Side-chain swaps in a minibinder against an antitoxin

The starting design is a 71-residue minibinder that rests its second and third helices, and the loop between them, against a largely helical face of an antitoxin from the Bacteroidota/Chlorobiota group. All structures and binding outcomes here are computed predictions, not measurements.

Target: MDNKINAWLEDILRSIDEIFDFLPQNPNFLEFQKDIKTKKAVERNIEIIGEAVNRITNYKSTTIEIQNARQIVGTRNRIAHEYDNISDEVIWTIIVRELPKLKEEILGIK

Starting design: SRLERELDRALDEGIAILEREPGEDAREYAEMFRSYKRTGQLIDPVTPAALYMTAEQALRLVRWAIDFFGQ

Predicted starting complex, target first:
């Protein structure tokens, strides 16, 4: 497997694991909403994930297919280019539903 | 109310779009929004706890789901 693709896959896995490390053991949405520092850290890591997905998707001769790649890159673009505009419930849904699925998918590639 | 009507229409539109999408992920979101229509609770299939959202929060979430899957 190409060394650049491997590095981007590792960036995705590390960033997902960091997000779950940022959260308390029994996370809930209302406490997440109040925790501004954790929210900003999560947003940063989602941005890193989206950038890595974007690079993998655009890499020449890639055969790797990532489910919902366009949606993940679009979320990253909103975070990177929009000042404080992504809603808490969307971020929470990404954490709870999308990131575990992405992690399993990436582990299956490696 | 105006918000409640807008939410009801967005939920109907969102569920219809999500049910036409291939894949289990879209179907799970459609079921989540159908649950909200029945009970006022979003039931997260990953955790057992129900999520309570205001009508405004639910509207933003269903609109995001429409954009996320409707591309």
């Amino acid at each position: 497997m190409d060394n650049k693709i491997n590095a981007w896959l590792e960036d995705i896995l590390r960033s997902i694991d960091e997000i779950f490390d940022f959260l308390p053991q029994n996370p809930n949405f209302l406490e997440f909403q109040k925790d501004i520092k954790t929210k900003k850290a999560v947003e940063r890591n989602i941005e890193i994930i989206g950038e890595a997905v974007n690079r993998i998707t655009n890499y020449k001769s890639t055969t790797i297919e990532i489910q919902n790649a366009r949606q993940i890159v679009g979320t990253r673009n909103r975070i990177a280019h929009e000042y404080d505009n992504i809603s808490d419930e969307v971020i929470w849904t990404i954490i709870v539903r999308e990131l575990p699925k992405l992690k399993e998918e990436i582990l299956g590639i490696k | 109310s105006r918000l409640e009507r807008e939410l009801d229409r967005a939920l109907d539109e969102g569920i219809a779009i999500l049910e036409r999408e291939p894949g289990e992920d879209a179907r799970e979101y459609a079921e989540m929004f159908r649950s909200y229509k029945r009970t006022g609770q979003l039931i997260d299939p990953v955790t057992p706890a129900a999520l309570y959202m205001t009508a405004e929060q639910a509207l933003r979430l269903v609109r995001w789901a429409i954009d996320f899957f409707g591309q």

From binder helix 2, Asp25 and Glu28 form salt bridges with target Lys101, Glu28 also pairs with target Arg97, and Tyr29 hydrogen-bonds to target Glu98. The loop lies against target Glu89 and Trp92, while helix 3 runs from target Glu89 past Val90 to Gln71. Each trial modifies the parent, the best design so far.

1. Is it true that Q57H leaves binding unaffected? Prediction: No, binding drops. Gln57 in binder helix 3 rests against target Glu89. Histidine puts a stiffer ring there, but the variant cannot be placed reliably, so the cause is unclear. The parent stays.

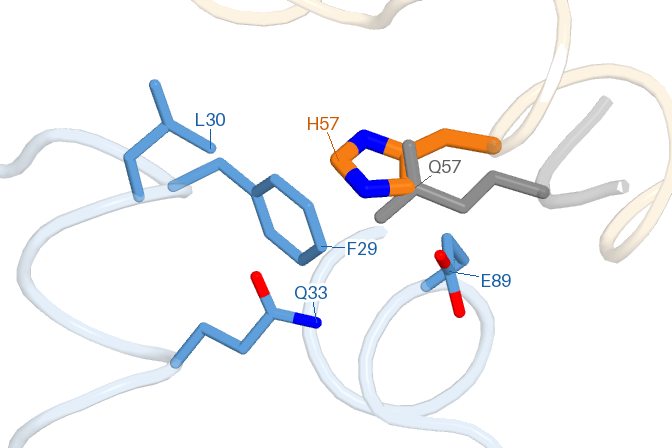
Q57H near target Phe29 and Glu89, with the old side chain gray, the new one orange and target residues blue. In every panel, a dashed line is a polar contact in that particular model; a bond that most other predictions lack is treated as absent in the text.

2. True or false: M53F/F68D changes binding very little? Prediction: False; binding improves. In the binder loop, Met53 touches only target Glu89, whereas Phe53 also reaches target Phe29 and Trp92, plausibly good company for an aromatic ring. Binder Phe68 contacts target Asn68, Gln71 and Glu98; Asp68 merely grazes target Arg70 and Gln71. Binder Asp25 also gains bonds to target Gln71 and Arg97. Neither swap can take sole credit, and both carry forward.

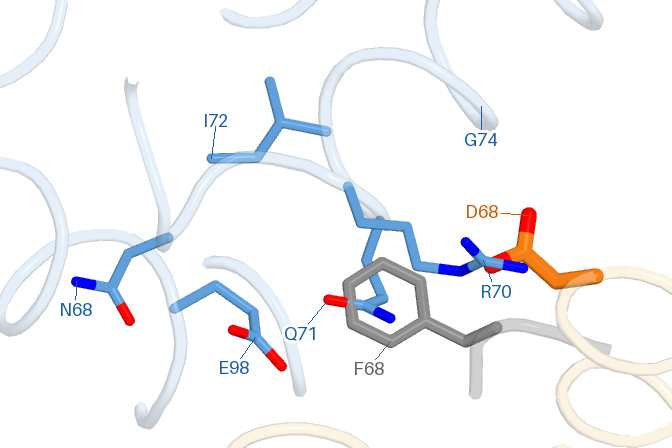
F68D near target Asn68, Arg70, Gln71 and Glu98.

3. Does F53M/D68E/F69Y outperform the parent at binding? Prediction: No, it underperforms. Binder Asp68 and Phe69 only brush target Arg70 and Gln71, so removing the binder's well-packed Phe53 ring is the natural suspect. Without a dependable pose, that remains an inference. The swaps are dropped.

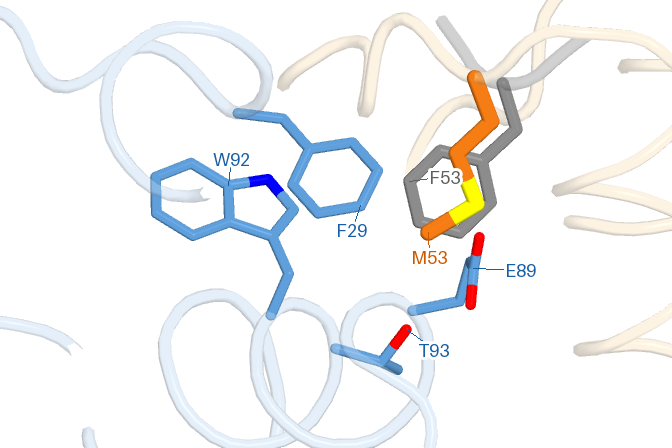
F53M beside target Phe29, Glu89 and Trp92.

4. Would Q57E/D68R leave binding as it is? Prediction: No, binding falls. Binder Glu57 keeps glutamine's contacts with target Phe29 and Glu89, but sets a negative charge beside the latter, and binder Arg60 loses its packing there. Repulsion may outweigh the hydrogen bond that binder Arg68 gains to target Gln71. The parent stands.

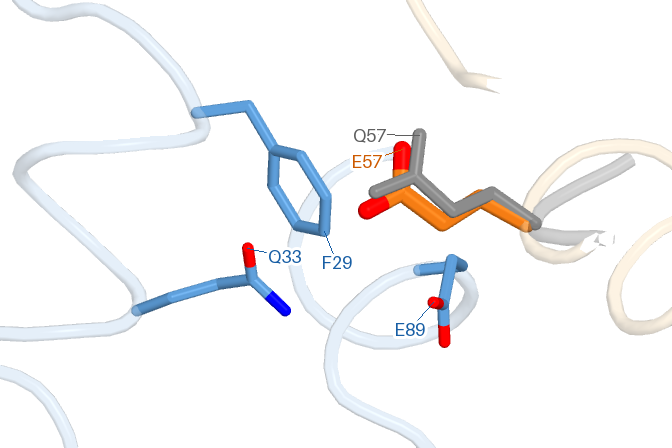
Q57E beside target Phe29, Gln33 and Glu89.

5. True or false: E28D/Y29F/L61F makes little difference to binding? Prediction: False; binding deteriorates sharply. Aspartate shortens binder Glu28, which bridges target Arg97 and Lys101. Phenylalanine lacks the hydroxyl that binder Tyr29 offers target Glu98, and adds bulk where binder Leu61 meets target Val90 and Thr93. No trustworthy pose emerges to separate these effects, and none of the swaps is kept.

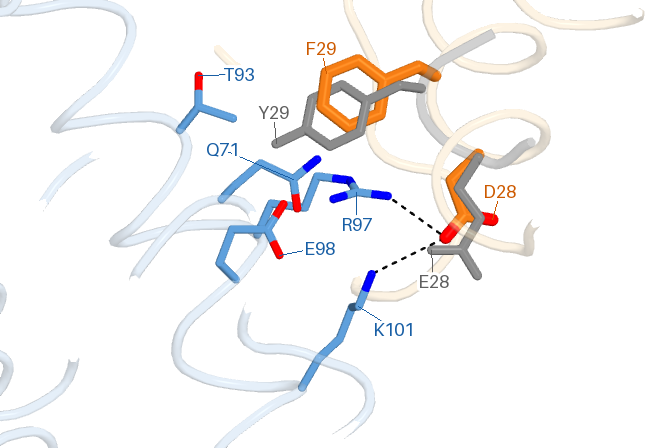
Y29F and E28D near target Arg97, Glu98 and Lys101.

6. Does D44L/R60L bind better than the parent? Prediction: No, it underperforms badly. In the parent, loop residue Asp44 pairs with target Arg97, and Arg60 in helix 3 pairs with target Glu89. Leucine can form neither salt bridge, a likely reason for the loss, though the variant's placement is uncertain. The parent remains.

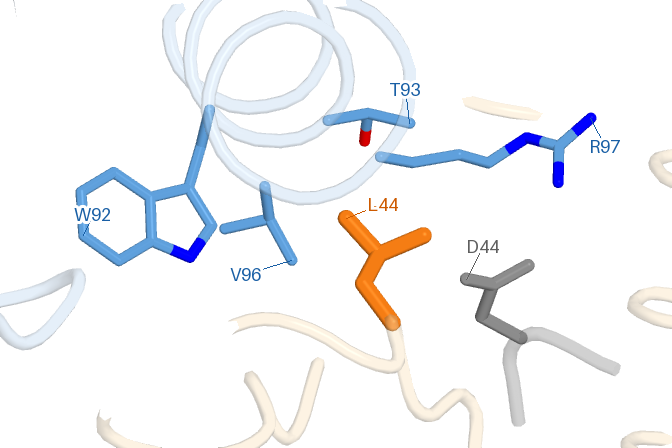
D44L, with the variant laid onto the earlier design's pose, near target Trp92, Val96 and Arg97.

7. Is binding unaffected by D44V/L51I/F53M? Prediction: No, it drops steeply. These loop swaps remove the charge facing target Arg97, reshape the side chain against target Val96, and take the ring away from target Phe29 and Trp92. Any could contribute, and the modelled complex is too uncertain to say which. All are discarded.

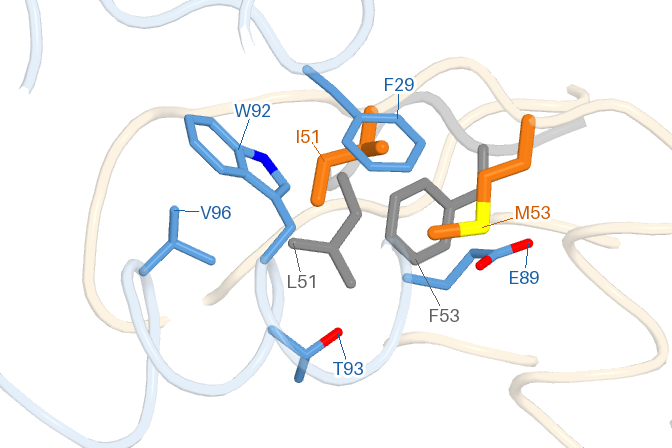
F53M and L51I near target Phe29, Trp92 and Val96.

8. True or false: E21T/D25Y hardly alters binding? Prediction: False; binding deteriorates. Binder Glu21 only skims target Arg70, but binder Asp25 bonds with target Gln71, Arg97 and Lys101. Losing its salt bridges probably costs more than is saved by easing repulsion from target Glu98, although no clear pose confirms this. The parent is retained.

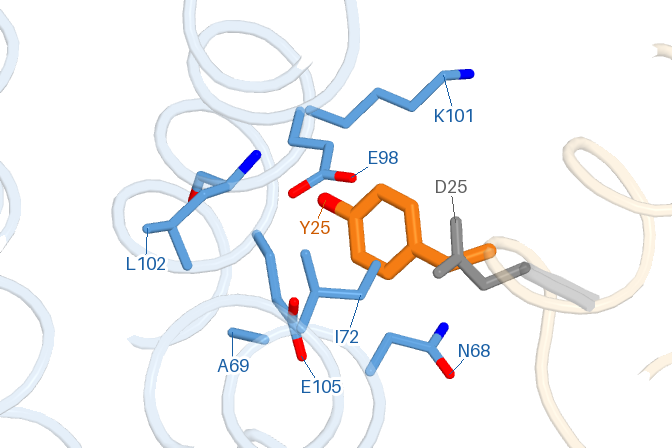
D25Y near target Asn68, Glu98 and Lys101.

9. Does F53V/R60K outperform the parent? Prediction: No, it falls far short. Valine has much less surface than binder Phe53 to lay against target Phe29 and Trp92. Lysine keeps binder Arg60's charge but lacks the flat guanidinium group that pairs with target Glu89. Either could matter; the variant has no settled placement and is set aside.

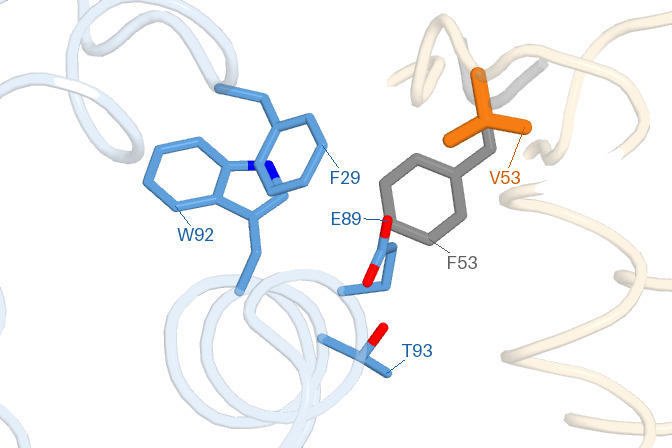
F53V beside target Phe29, Glu89 and Trp92.

10. Is it true that E28D/Y29F leaves binding unaffected? Prediction: No, binding drops heavily. This pair from trial 5 is thus damaging even without L61F, and is not kept. The pose is unreliable, but the result suggests a need for reach toward target Arg97 and Lys101, a hydroxyl for target Glu98, or both.

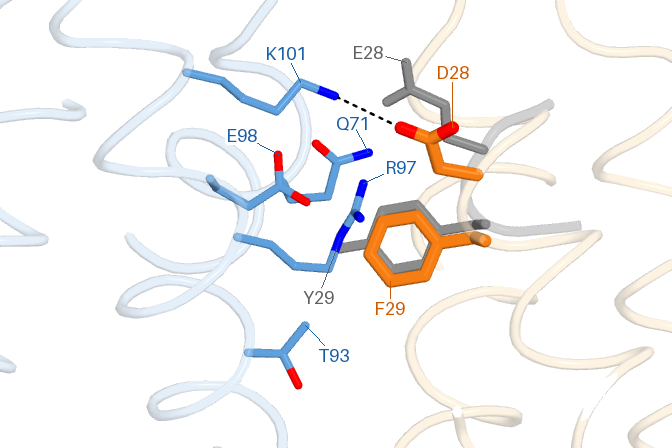
Y29F and E28D beside target Thr93, Arg97, Glu98 and Lys101.

11. True or false: D68E changes binding very little? Prediction: True. Where binder Asp68 lightly touches target Arg70 and Gln71, Glu68 makes a backbone hydrogen bond with that arginine, to no clear benefit. Either acid seems acceptable, which points suspicion in trial 3 toward the other swaps. The parent keeps Asp68.

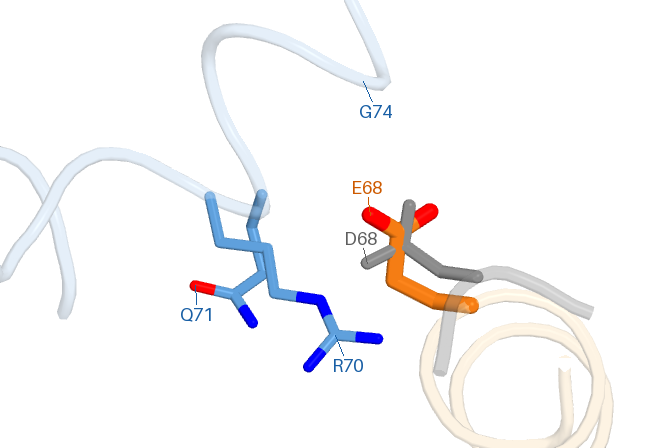
D68E near target Arg70, Gln71 and Gly74.

12. Does L61Y beat the parent at binding? Prediction: No, it underperforms. Leu61 in binder helix 3 fits against target Val90 and Thr93. A large ring with a polar tip may crowd that spot, though the variant yields no firm pose to show it. Leucine stays.

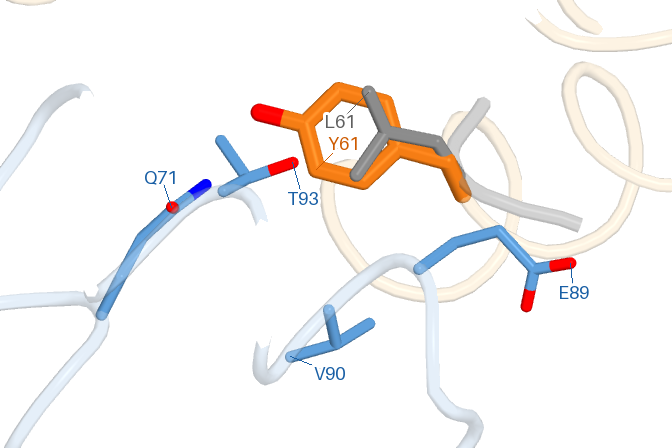
L61Y near target Glu89, Val90 and Thr93.

13. Would E21S leave binding unchanged? Prediction: No, binding rises. Glu21, in a binder loop, scarcely reaches target Arg70, and Ser21 makes no lasting target contact. Binder Glu28 gains packing against target Arg97, so the effect may be indirect; the contacts at the swapped position do not explain it. Ser21 joins the parent.

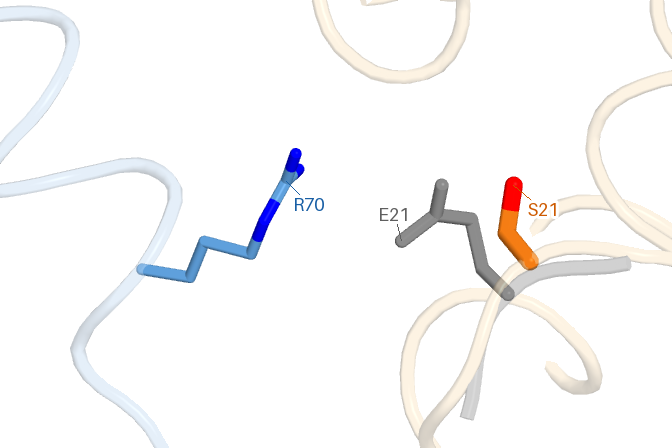
E21S near target Arg70.

14. True or false: F69M has little effect on binding? Prediction: False; binding improves. Near the end of binder helix 3, both phenylalanine and methionine lie against target Arg70. A flexible chain may fit along arginine more easily, but the contacts show no difference. Met69 carries forward.

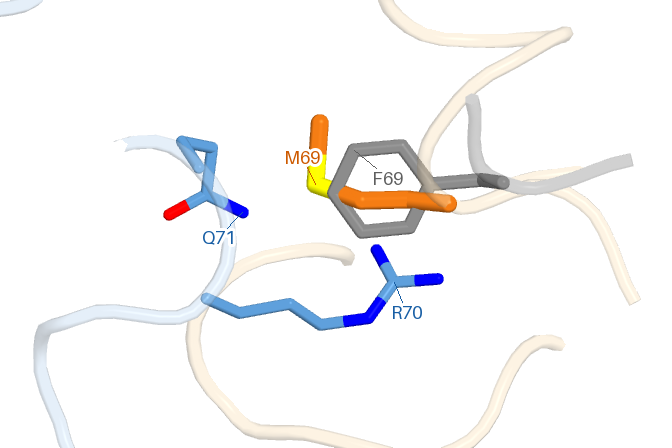
F69M beside target Arg70 and Gln71.

15. Does Y52G/Q57H/M69Y outperform the parent? Prediction: Yes, it does. Binder Tyr69 keeps the packing against target Arg70 and adds a hydrogen bond to target Gln71. Binder Gly52 grazes target Phe29, where tyrosine has no stable contact, and His57 retains glutamine's partners. The loop gains contacts from Thr47 to target Pro100 and from Leu51 to target Trp92, perhaps because glycine lets it adjust, while binder Leu61 leaves target Thr93. Since Q57H alone loses in trial 1, context seems to matter. The swaps carry forward together and share the credit.

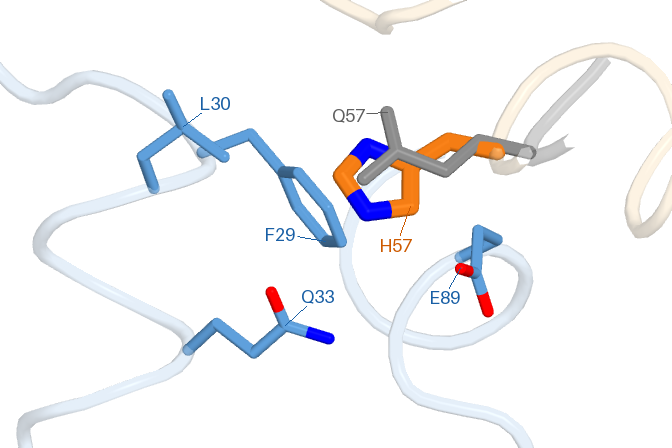
Q57H beside target Phe29, Leu30, Gln33 and Glu89.

16. Is it true that E28D/Y29F/L51I leaves binding unaffected? Prediction: No, binding drops sharply. Binder Glu28 and Tyr29 still engage target Arg97, Glu98 and Lys101 in the parent, while Leu51 meets target Trp92 and Val96. The variant cannot be positioned with confidence. Trial 10 suggests that the helix 2 pair could account for the loss, leaving L51I's effect unknown. The parent stays.

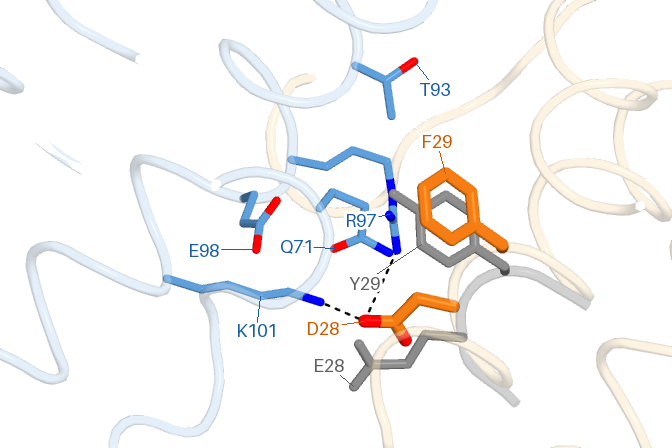
Y29F and E28D near target Gln71, Thr93, Arg97, Glu98 and Lys101.

The best design comes from trial 15. It carries E21S/Y52G/M53F/Q57H/F68D/F69Y, has a confidently modelled interface, and is predicted to bind far better than the start.

Final design: SRLERELDRALDEGIAILERSPGEDAREYAEMFRSYKRTGQLIDPVTPAALGFTAEHALRLVRWAIDDYGQ

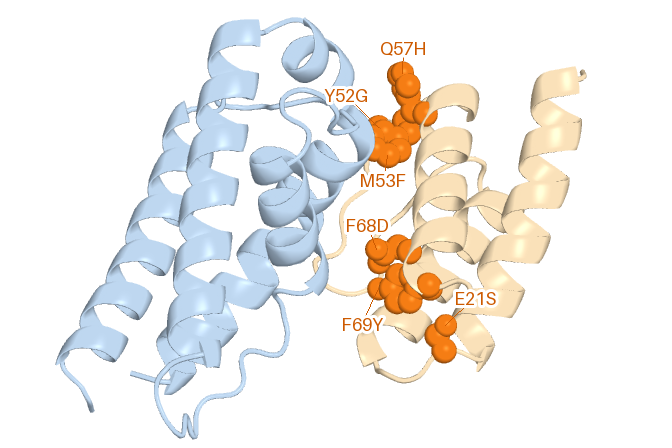
The final complex, with the target pale blue, the binder pale orange and side chains that differ from the start as orange spheres.

What, then, does this target want? The predictions favor acids at binder positions 25, 28 and 44 around target Arg97 and Lys101, with binder Tyr29 bonding to target Glu98. They favor an aromatic ring at binder position 53 against target Phe29 and Trp92, arginine at 60 beside target Glu89, and leucine at 61 against target Val90. Near target Arg70 and Gln71, the binder does well with either acid at 68 and with methionine or, in the final combination, tyrosine at 69. Small residues at binder positions 21 and 52 accompany gains despite little direct contact.

The predictions disfavor an acid facing target Glu89, tyrosine at binder position 61, a smaller side chain at 53, uncharged replacements for the salt-bridging residues, and the seemingly mild E28D/Y29F pair. Most of these preferences come from combined swaps, so they are firmer for the groups than for any one residue.